# Shaping an antibody against a nucleotidyltransferase domain

Let's begin with the surface our antibody covered: a patch of helices and loops where hydrophobic side chains lay among charged ones. It belonged to a polymerase beta nucleotidyltransferase domain-containing protein from Rhodopila globiformis. Every structure and binding effect here was computed, and none was measured.

The target sequence was: MGSSAELLQRFRRDAERLYPVRLDRAILFGSRARGDAREDSDWDIALFIADFDRGRESRPLNFLCADYRLRGLKVSAIGLPTNRHGVDPGLLKHIDHDGVSL

The starting antibody Fv was: VH: QVQLLESGAVLARPGTSVKISCKASGFNIKNYMMHWVKQRPGQGLEWIGGNNQKKRKTMYDPKFQGRVTITADTSTSTVFMELSSLRSEDTAVYYCAREQYSELAYWGQGTLVTVSS VL: DIQMTQSPSSLSASVGDRVTITCKASQDFRFLLSWYQQKPEKAPKSLIYYADDLADGVPSRFSGSGSGTDYTLTISSLQPEDFATYYCLQIGLSPDTFGGGTKVEIK

This is the structural model for those sequences.
């Protein structure tokens, strides 16, 4: 078991393995990024992935998140296309306003 | 259409080097990991290495470390593999491939390298 | 390094048979397993990715299953065009590793 910072770094490395080259940015957002998180708050992470196909490519990310939840890091990660096409504007606003690069 | 077109067959002498190419079309090679795979006559597939152009980093199977160099030229959309100190066991077909969905989704046609005795 | 043991190395079968090919890993690599079909003098063709997702254009008689260290490719009713060599590949742990291949021959 590592600290939350160590686990987040491992999570980022594992995510890069799933989407090599194509993972452009990993952004922590939400209460953990704002600094107002409760102890039981999720770690909300946006992954910007070139040419991301949500229908075909989300499953391995979901498994990775589940694996980290079992390790005690409550990761809630979503994959998003780097061009932001089809992404909910409200979500992008949260990421852009509060987001911190991992 | 994604296409990978490899350079032509090579006949080489032991102890020399060969450099083969893989020209990509239909995508930007800086956005995808590109791989090289070896297949000796009548044998199975063997991963050589992969190039991460964004990080300018190449990963190699330890069996090939030190003899193989994988490079890319994004301006010509071409990936290269150079194999030095050629031996008879280097006689093989060499494939380039593009990774997607955590697999090698697209393959070149293969380049036969023959190392004469 | 991770080892991938593919079984059997060859098999003989008839059109219409159910064919099962296995890959066993020396360690877990997070289901990032793919299957390939290769015919003589041709490049490999992707069949299955993420252990059980069919690649585009692959007939539904092909299926993948497994988790952890044990994975299976099944051809439910073998067709004449399925006589080929099949490979698994794991890409979850460096170095990427192919299984040794399974040659499916006509009986």
């Amino acid at each position: 078991m590592g600290s939350s910072a160590e686990l987040l770094q491992r999570f980022r490395r594992d995510a890069e393995r799933l989407y090599p080259v194509r993972l452009d940015r990993a952004i922590l957002f939400g209460s953990r990024a704002r600094g107002d998180a409760r102890e039981d708050s999720d770690w909300d992470i946006a992954l910007f992935i070139a040419d991301f196909d949500r229908g075909r490519e989300s499953r391995p990310l979901n498994f990775l998140c589940a694996d980290y939840r079992l390790r005690g890091l409550k990761v809630s990660a979503i994959g998003l296309p780097t061009n932001r096409h089809g992404v909910d504007p409200g979500l992008l606003k949260h990421i852009d306003h509060d987001g911190v690069s991992l | 259409q994604v296409q990978l077109l490899e350079s032509g067959a090579v006949l080489a002498r032991p102890g020399t080097s060969v450099k083969i190419s893989c020209k990509a079309s239909g995508f930007n090679i800086k956005n995808y990991m590109m791989h090289w795979v070896k297949q000796r006559p009548g044998q199975g597939l063997e991963w050589i290495g992969g190039n991460n152009q964004k990080k300018r980093k190449t990963m190699y199977d330890p069996k090939f470390q030190g003899r193989v160099t994988i490079t890319a030229d994004t301006s010509t959309s071409t990936v290269f593999m150079e194999l030095s100190s050629l031996r008879s066991e280097d006689t093989a077909v060499y494939y380039c491939a593009r990774e997607q969905y955590s697999e090698l989704a697209y393959w070149g046609q293969g380049t036969l390298v023959t190392v004469s005795s | 390094d991770i080892q991938m043991t593919q079984s059997p190395s060859s098999l003989s079968a008839s059109v219409g048979d159910r064919v099962t090919i296995t890959c066993k890993a020396s360690q877990d690599f997070r289901f990032l397993l793919s299957w390939y079909q290769q015919k003589p003098e041709k490049a490999p063709k992707s069949l299955i990715y993420y252990a059980d997702d069919l690649a585009d254009g692959v007939p539904s008689r092909f299926s993948g299953s497994g988790s952890g260290t044990d994975y299976t490719l099944t051809i439910s009713s073998l067709q004449p065009e399925d006589f080929a060599t099949y490979y698994c590949l794991q890409i979850g742990l460096s170095p990427d590793t192919f299984g040794g291949g399974t040659k499916v021959e006509i009986k």

I'll mark the binder's heavy and light chains HC and LC; residues without either label belong to the target. Numbering runs sequentially along each chain.

At the start, the HC lay across Pro20 and Val21, while the LC covered Leu18, Pro60 and Phe63 and formed salt bridges around them. A script chose the changes, making each variant from the best design so far, which I'll call the reference.

## Variant 1

Together, HC Y32Q, HC S102M and LC R30N were predicted to strongly disfavor binding. HC Tyr32 had hydrogen-bonded to Asp51, HC Ser102 to the Leu18 backbone, and LC Arg30 had paired with Asp14 and Asp67. The variant could not be placed reliably, so losing those polar contacts was only a plausible explanation.

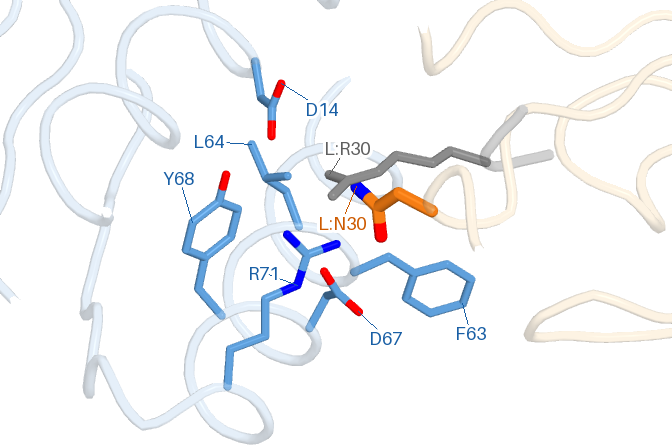
LC R30N, with the old side chain gray, the new one orange, and target residues including Asp14 and Asp67 blue. In every panel, a dashed line is a polar contact in that particular model; a bond that most other predictions lack is treated as absent in the text.

## Variant 2

Next to the reference, still our starting design, the LC Y50L variant was predicted to bind worse. Leucine kept the packing against Pro60, but the backbone hydrogen bond from this CDR-L2 position to Arg59 disappeared, as did HC Met33's contact with Pro20. Perhaps the aromatic ring had helped seat the antibody.

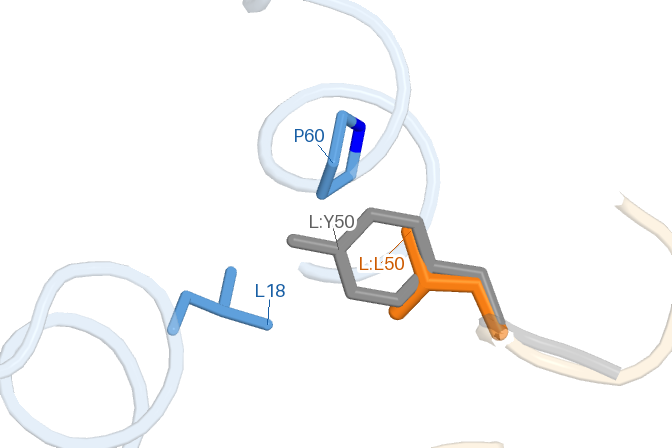
LC Y50L with Leu18 and Pro60, the old binder overlaid on the new pose.

## Variant 3

With LC F31Y, the binder was expected to bind less tightly. This CDR-L1 residue still rested on Pro60 and Phe63, and even added a hydrogen bond to the Pro60 backbone. One reading was that the bond did not repay the cost of burying a hydroxyl against a hydrophobic patch.

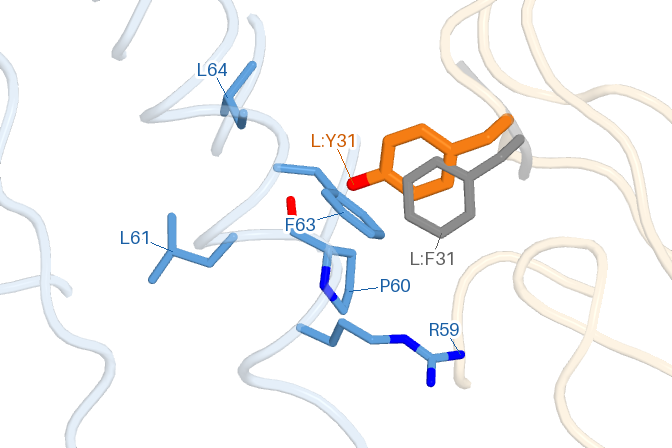
LC F31Y with Pro60, Phe63 and their neighbors.

## Variant 4

In our computational screen, LC I91P was predicted to strengthen binding, and it became the reference. In CDR-L3, isoleucine had only grazed Arg17, and proline held no lasting contact. Elsewhere, the HC gained packing on Val21, Arg22 and Ala50, while polar contacts with Arg56 and Asp14 were lost. Proline restricts the backbone, so the benefit may have come through loop shape.

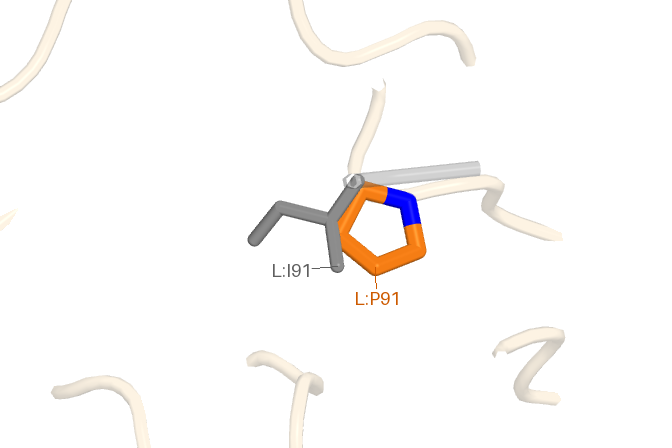
LC I91P, with no target residue near enough to draw.

## Variant 5

The combination of HC E99L, LC Y50I and LC D53E strongly disfavored predicted binding. The original residues had contacted Pro20, Pro60 and Arg59, respectively, and no trustworthy pose showed what replaced them. An aliphatic residue at LC 50 had already fared poorly alone, making that change one suspect.

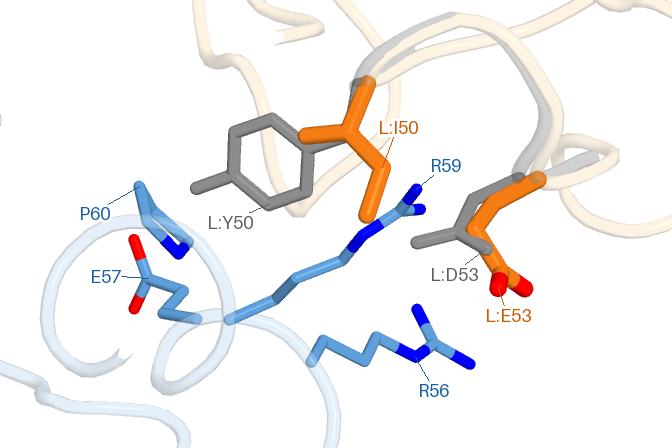
LC Y50I and D53E overlaid on the earlier pose, with Arg59 and Pro60.

## Variant 6

Compared with the reference, the variant carrying LC F29R, F31I and D52E bound better in the prediction, and all three changes were kept. LC Ile31 covered Arg59, Pro60 and Phe63 just as phenylalanine had. The longer LC Glu52 preserved the salt bridge to Arg59 and added packing against it, while LC 29 had no stable contact either way.

LC Arg30 also settled against Leu64 and Asp67, although HC Tyr32 let go of Arg22 and Asp51. No single change could take the credit.

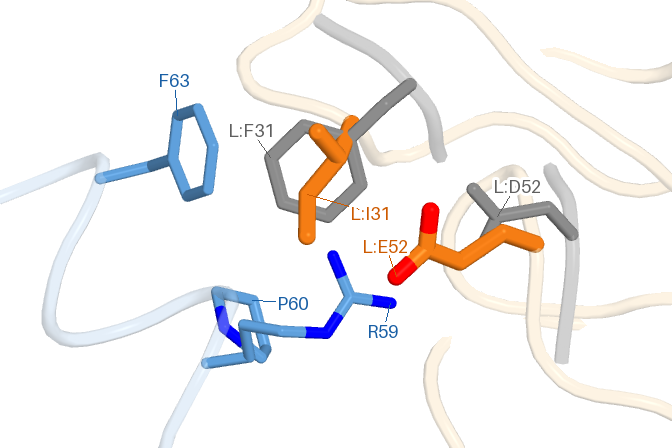
LC F31I and D52E with Arg59, Pro60 and Phe63.

## Variant 7

With HC K30T, HC N31S, LC L93P and LC S94T, the binder was expected to bind more tightly, and this became the reference. Both CDR-H1 positions stayed at the fringe near Val21, and LC 94 remained unengaged. LC Pro93, however, packed against Arg17, which leucine had merely brushed. That may have helped, though it was not tested separately.

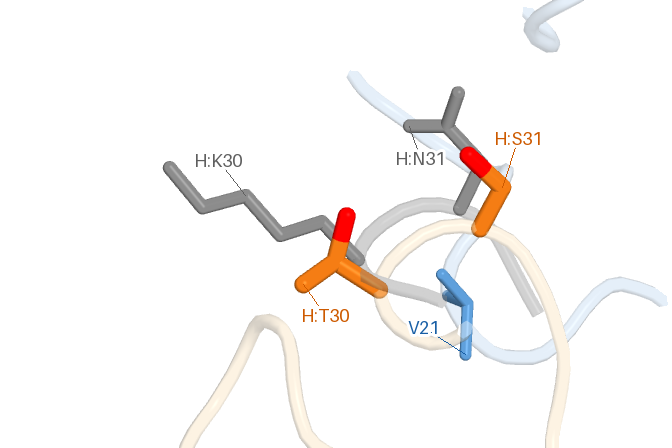
HC N31S and K30T with Val21.

## Variant 8

In the screen, LC D96V was predicted to weaken binding greatly. Yet neither aspartate nor valine at this CDR-L3 position held a steady contact with the target. Farther away, LC Arg30 lost its packing on Leu64 and Asp67, while other packing appeared. The contacts did not readily explain so large a loss.

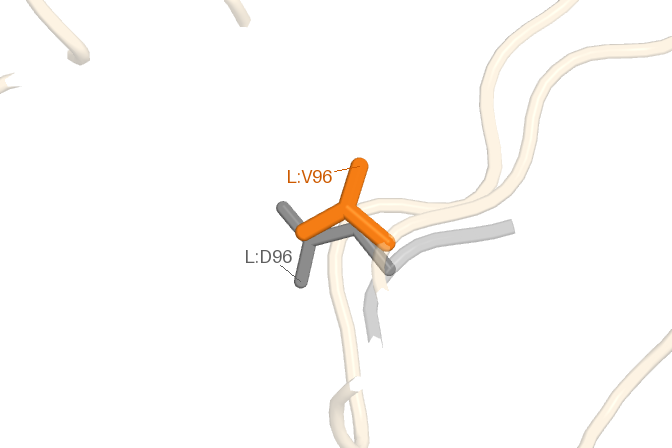
LC D96V, with no target residue within drawing range.

## Variant 9

LC P95T, also in CDR-L3, had a roughly neutral influence on predicted binding, so the reference stayed. Neither residue engaged the target directly. Salt bridges appeared from HC Lys54 to Asp24 and from HC Glu99 to Arg17, while LC Pro93 came off Arg17. The gains and losses may have cancelled.

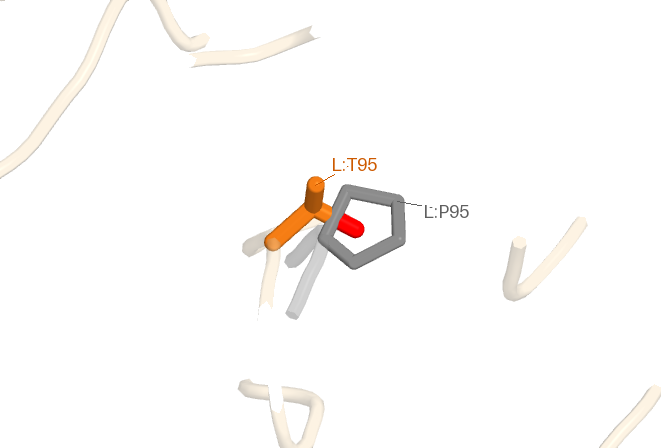
LC P95T, with no target residue close enough to show.

## Variant 10

Against the reference, the variant with LC I31Y, E52T and P93L was predicted to bind far worse. It gave no dependable pose. It had removed an acid that paired with Arg59 and the proline that packed on Arg17, and put tyrosine at the position facing Pro60 and Phe63. Any of these could have contributed.

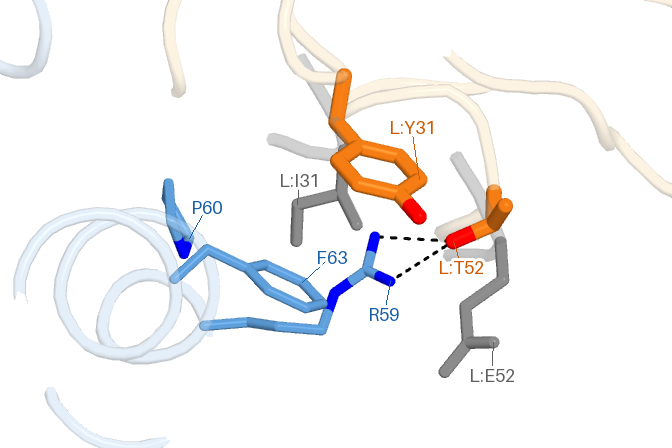
LC I31Y and E52T with Arg59, Pro60 and Phe63.

## Variant 11

With HC S31Q, LC R30W, LC I31F and LC Y50R, the binder was expected to bind much less tightly. Its placement was uncertain, leaving us to reason from chemistry. Tryptophan could not reproduce LC Arg30's salt bridge to Asp67, and arginine at LC 50 would have brought positive charge toward Arg59.

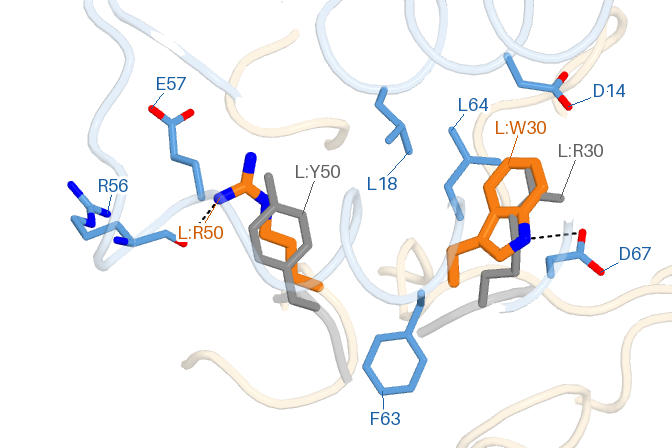
LC R30W and Y50R with target residues including Arg56, Phe63 and Asp67.

## Variant 12

Our screen predicted that HC Y101W, LC Y49W and LC Y50K would sharply weaken binding. In CDR-H3, HC Tyr101 had lain against Arg56 and Glu57, while LC Tyr49 had skimmed Arg56 and LC Tyr50 had met Arg59 and Pro60. No reliable complex emerged; crowding by the tryptophans and repulsion of the lysine were both possible.

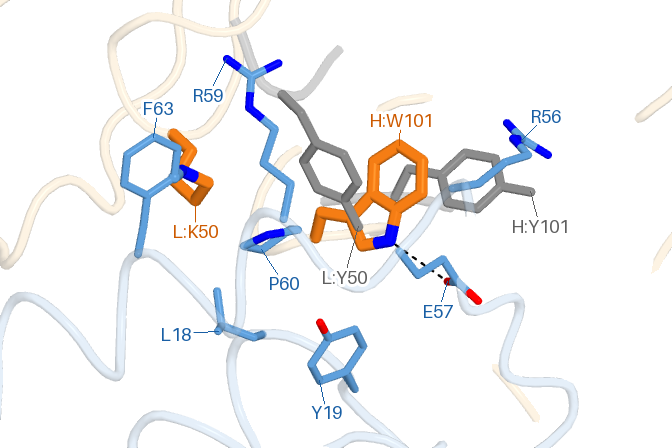
HC Y101W and LC Y50K with Arg56, Glu57, Arg59 and Pro60.

## Variant 13

HC N52M, HC E99I and LC Y50K, all within the binding region, heavily disfavored computed binding. HC Asn52 had packed against Val21, and HC Glu99 had lightly touched Pro20. The new contacts could not be established. Replacing LC Tyr50 was a recurring feature of poor variants, although here it was not isolated.

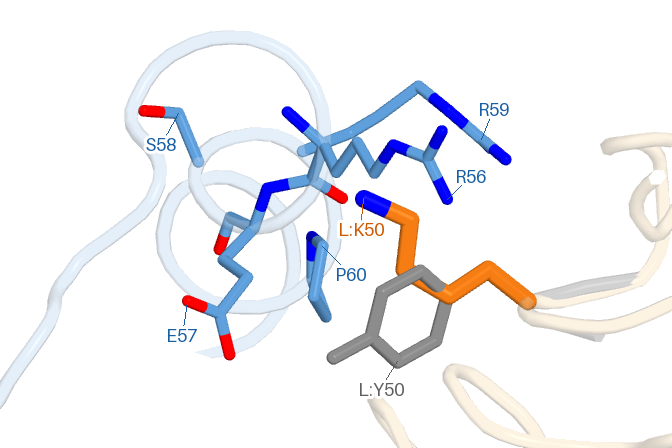
LC Y50K overlaid on the earlier pose, with Arg56 through Pro60.

## Variant 14

Next to the reference, the variant with HC T58I, HC S102A and LC Y49Q was predicted to bind better, and it was carried forward. HC Ala102 nestled against Arg17 and Leu18, where serine had hardly reached Leu18. Neither HC Ile58 nor the framework residue LC Gln49 made a lasting contact.

The whole pose shifted, too. HC Glu99 paired with Arg17, and HC Tyr101 left Arg56 to pack on Tyr19 and hydrogen-bond to Glu57. A small nonpolar side chain plausibly suited the Leu18 surface, but the gain belonged to the three changes together.

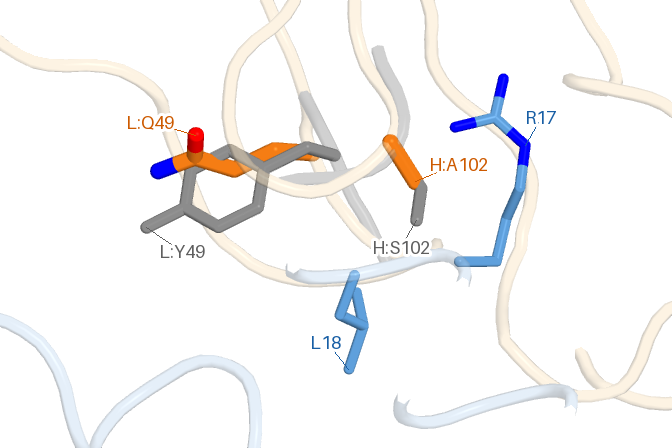
HC S102A and LC Y49Q with Arg17 and Leu18, the old binder overlaid on the new pose.

## Variant 15

With HC Q53L, HC R56G and LC D96V, the binder was expected to bind far less tightly. In the new reference, LC Asp96 had formed a salt bridge with Arg17. Valine removed it, the pose moved, and HC Glu99 lost its bridge to the same arginine. That suggested a cause, although the CDR-H2 changes, which lacked steady contacts, could also have mattered.

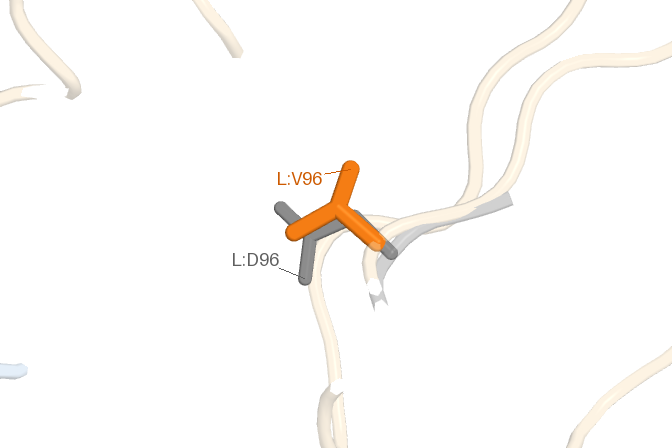
LC D96V, the old binder overlaid on the new pose, with no target residue near enough to draw.

## Variant 16

In the screen, HC Y101S, HC A102L and LC I31T were predicted to weaken binding severely. All three positions had supplied packing: HC Tyr101 on Tyr19, Glu57 and Pro60, HC Ala102 on Arg17 and Leu18, and LC Ile31 on Phe63, Leu64 and Asp67. Without a credible pose, we could only infer that serine and threonine offered too little hydrophobic surface, or leucine too much bulk.

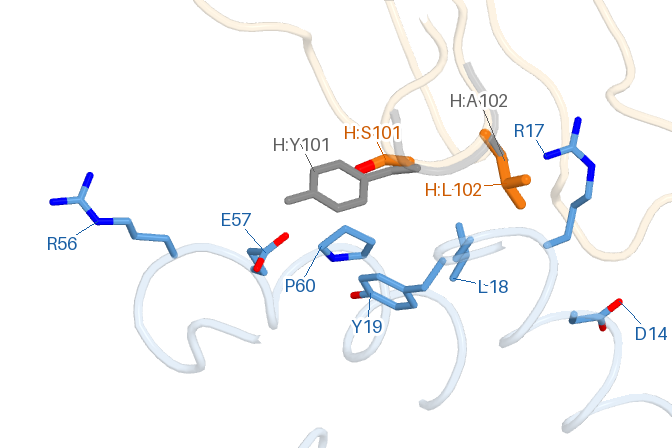
HC Y101S and A102L overlaid on the earlier pose, with Arg17, Leu18, Tyr19 and Glu57.

## Variant 17

Together, HC Q53L, HC R56G and LC L33F were predicted to strongly disfavor binding. None of these positions steadily touched the target before or after. Even so, HC Ala102 lost Leu18, LC Arg30 lost its packing on Arg71, and LC Ser67 lost its hydrogen bond to Asp67. The effect was presumably indirect, perhaps through altered loop support.

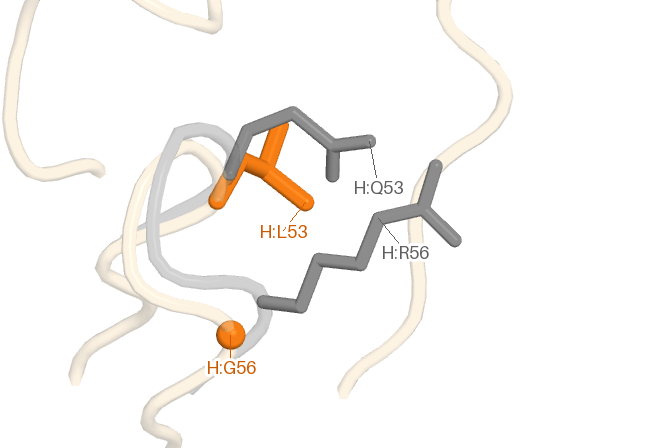
HC Q53L and R56G, with no target residue within drawing range.

## Variant 18

Compared with the reference, the variant with HC Q53L, HC L104F and LC I31Y bound far worse in the prediction. Of the original residues, only LC Ile31 had held the target, at Phe63, Leu64 and Asp67. The variant's pose was unresolved. Tyrosine at LC 31 again accompanied a loss, but so did HC Q53L.

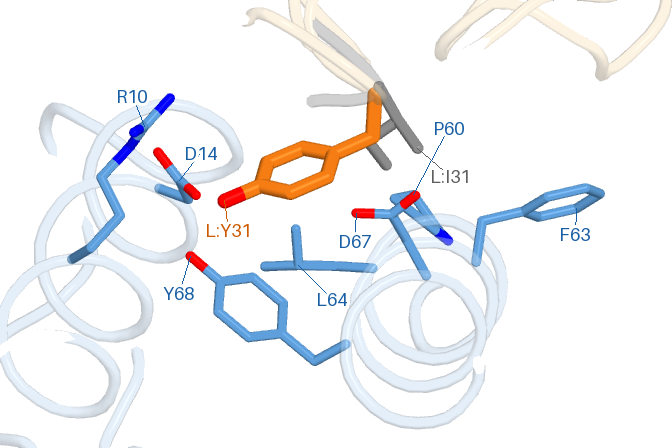
LC I31Y overlaid on the earlier pose, with Phe63, Leu64 and Asp67.

## What this target asked of a binder

The best design was variant 14, predicted to bind far better than the start, with a confidently modelled interface. It carried HC K30T, N31S, T58I and S102A, along with LC F29R, F31I, Y49Q, D52E, I91P, L93P and S94T.

Its sequence was: VH: QVQLLESGAVLARPGTSVKISCKASGFNITSYMMHWVKQRPGQGLEWIGGNNQKKRKIMYDPKFQGRVTITADTSTSTVFMELSSLRSEDTAVYYCAREQYAELAYWGQGTLVTVSS VL: DIQMTQSPSSLSASVGDRVTITCKASQDRRILLSWYQQKPEKAPKSLIQYAEDLADGVPSRFSGSGSGTDYTLTISSLQPEDFATYYCLQPGPTPDTFGGGTKVEIK

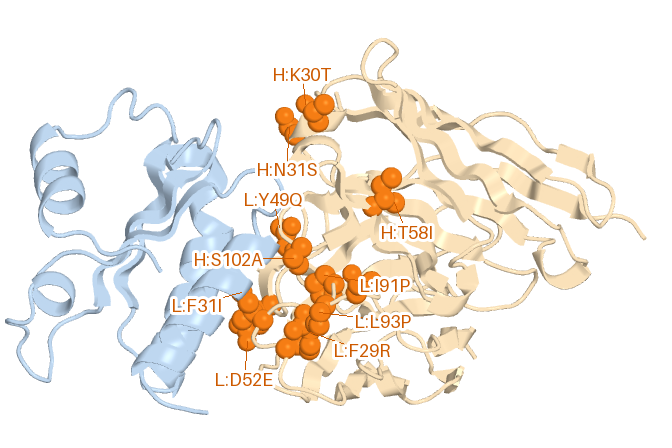
The final complex, with the target pale blue, the binder pale orange and side chains that differ from the start as orange spheres.

So what did the predictions favor? First, they favored packing matched to each site. Aromatic HC Tyr101 and LC Tyr50 covered the region of Tyr19, Pro60 and Phe63. Aliphatic LC Ile31 met Phe63 and Leu64, while small HC Ala102 joined LC Leu32 over Arg17 and Leu18. HC Met33 and HC Lys54 covered Pro20 and Val21.

Second, they favored complementary charges. Acids at HC 99 and LC 96 held Arg17, helped by the backbone of LC Pro91, and an acid at LC 53 met Arg59. Basic residues at LC 30 and HC 55 paired with Asp67 and Glu16.

As for what to avoid, single changes argued against leucine at LC 50, tyrosine at LC 31 and especially valine at LC 96. Combined changes warned, less specifically, against positive charge at LC 50, hydrophobic replacements for HC Glu99, and leucine at HC 53. The predictions also favored care with residues that seemed idle: proline at LC 91 and aspartate at LC 96 both mattered before either showed a steady contact with the target.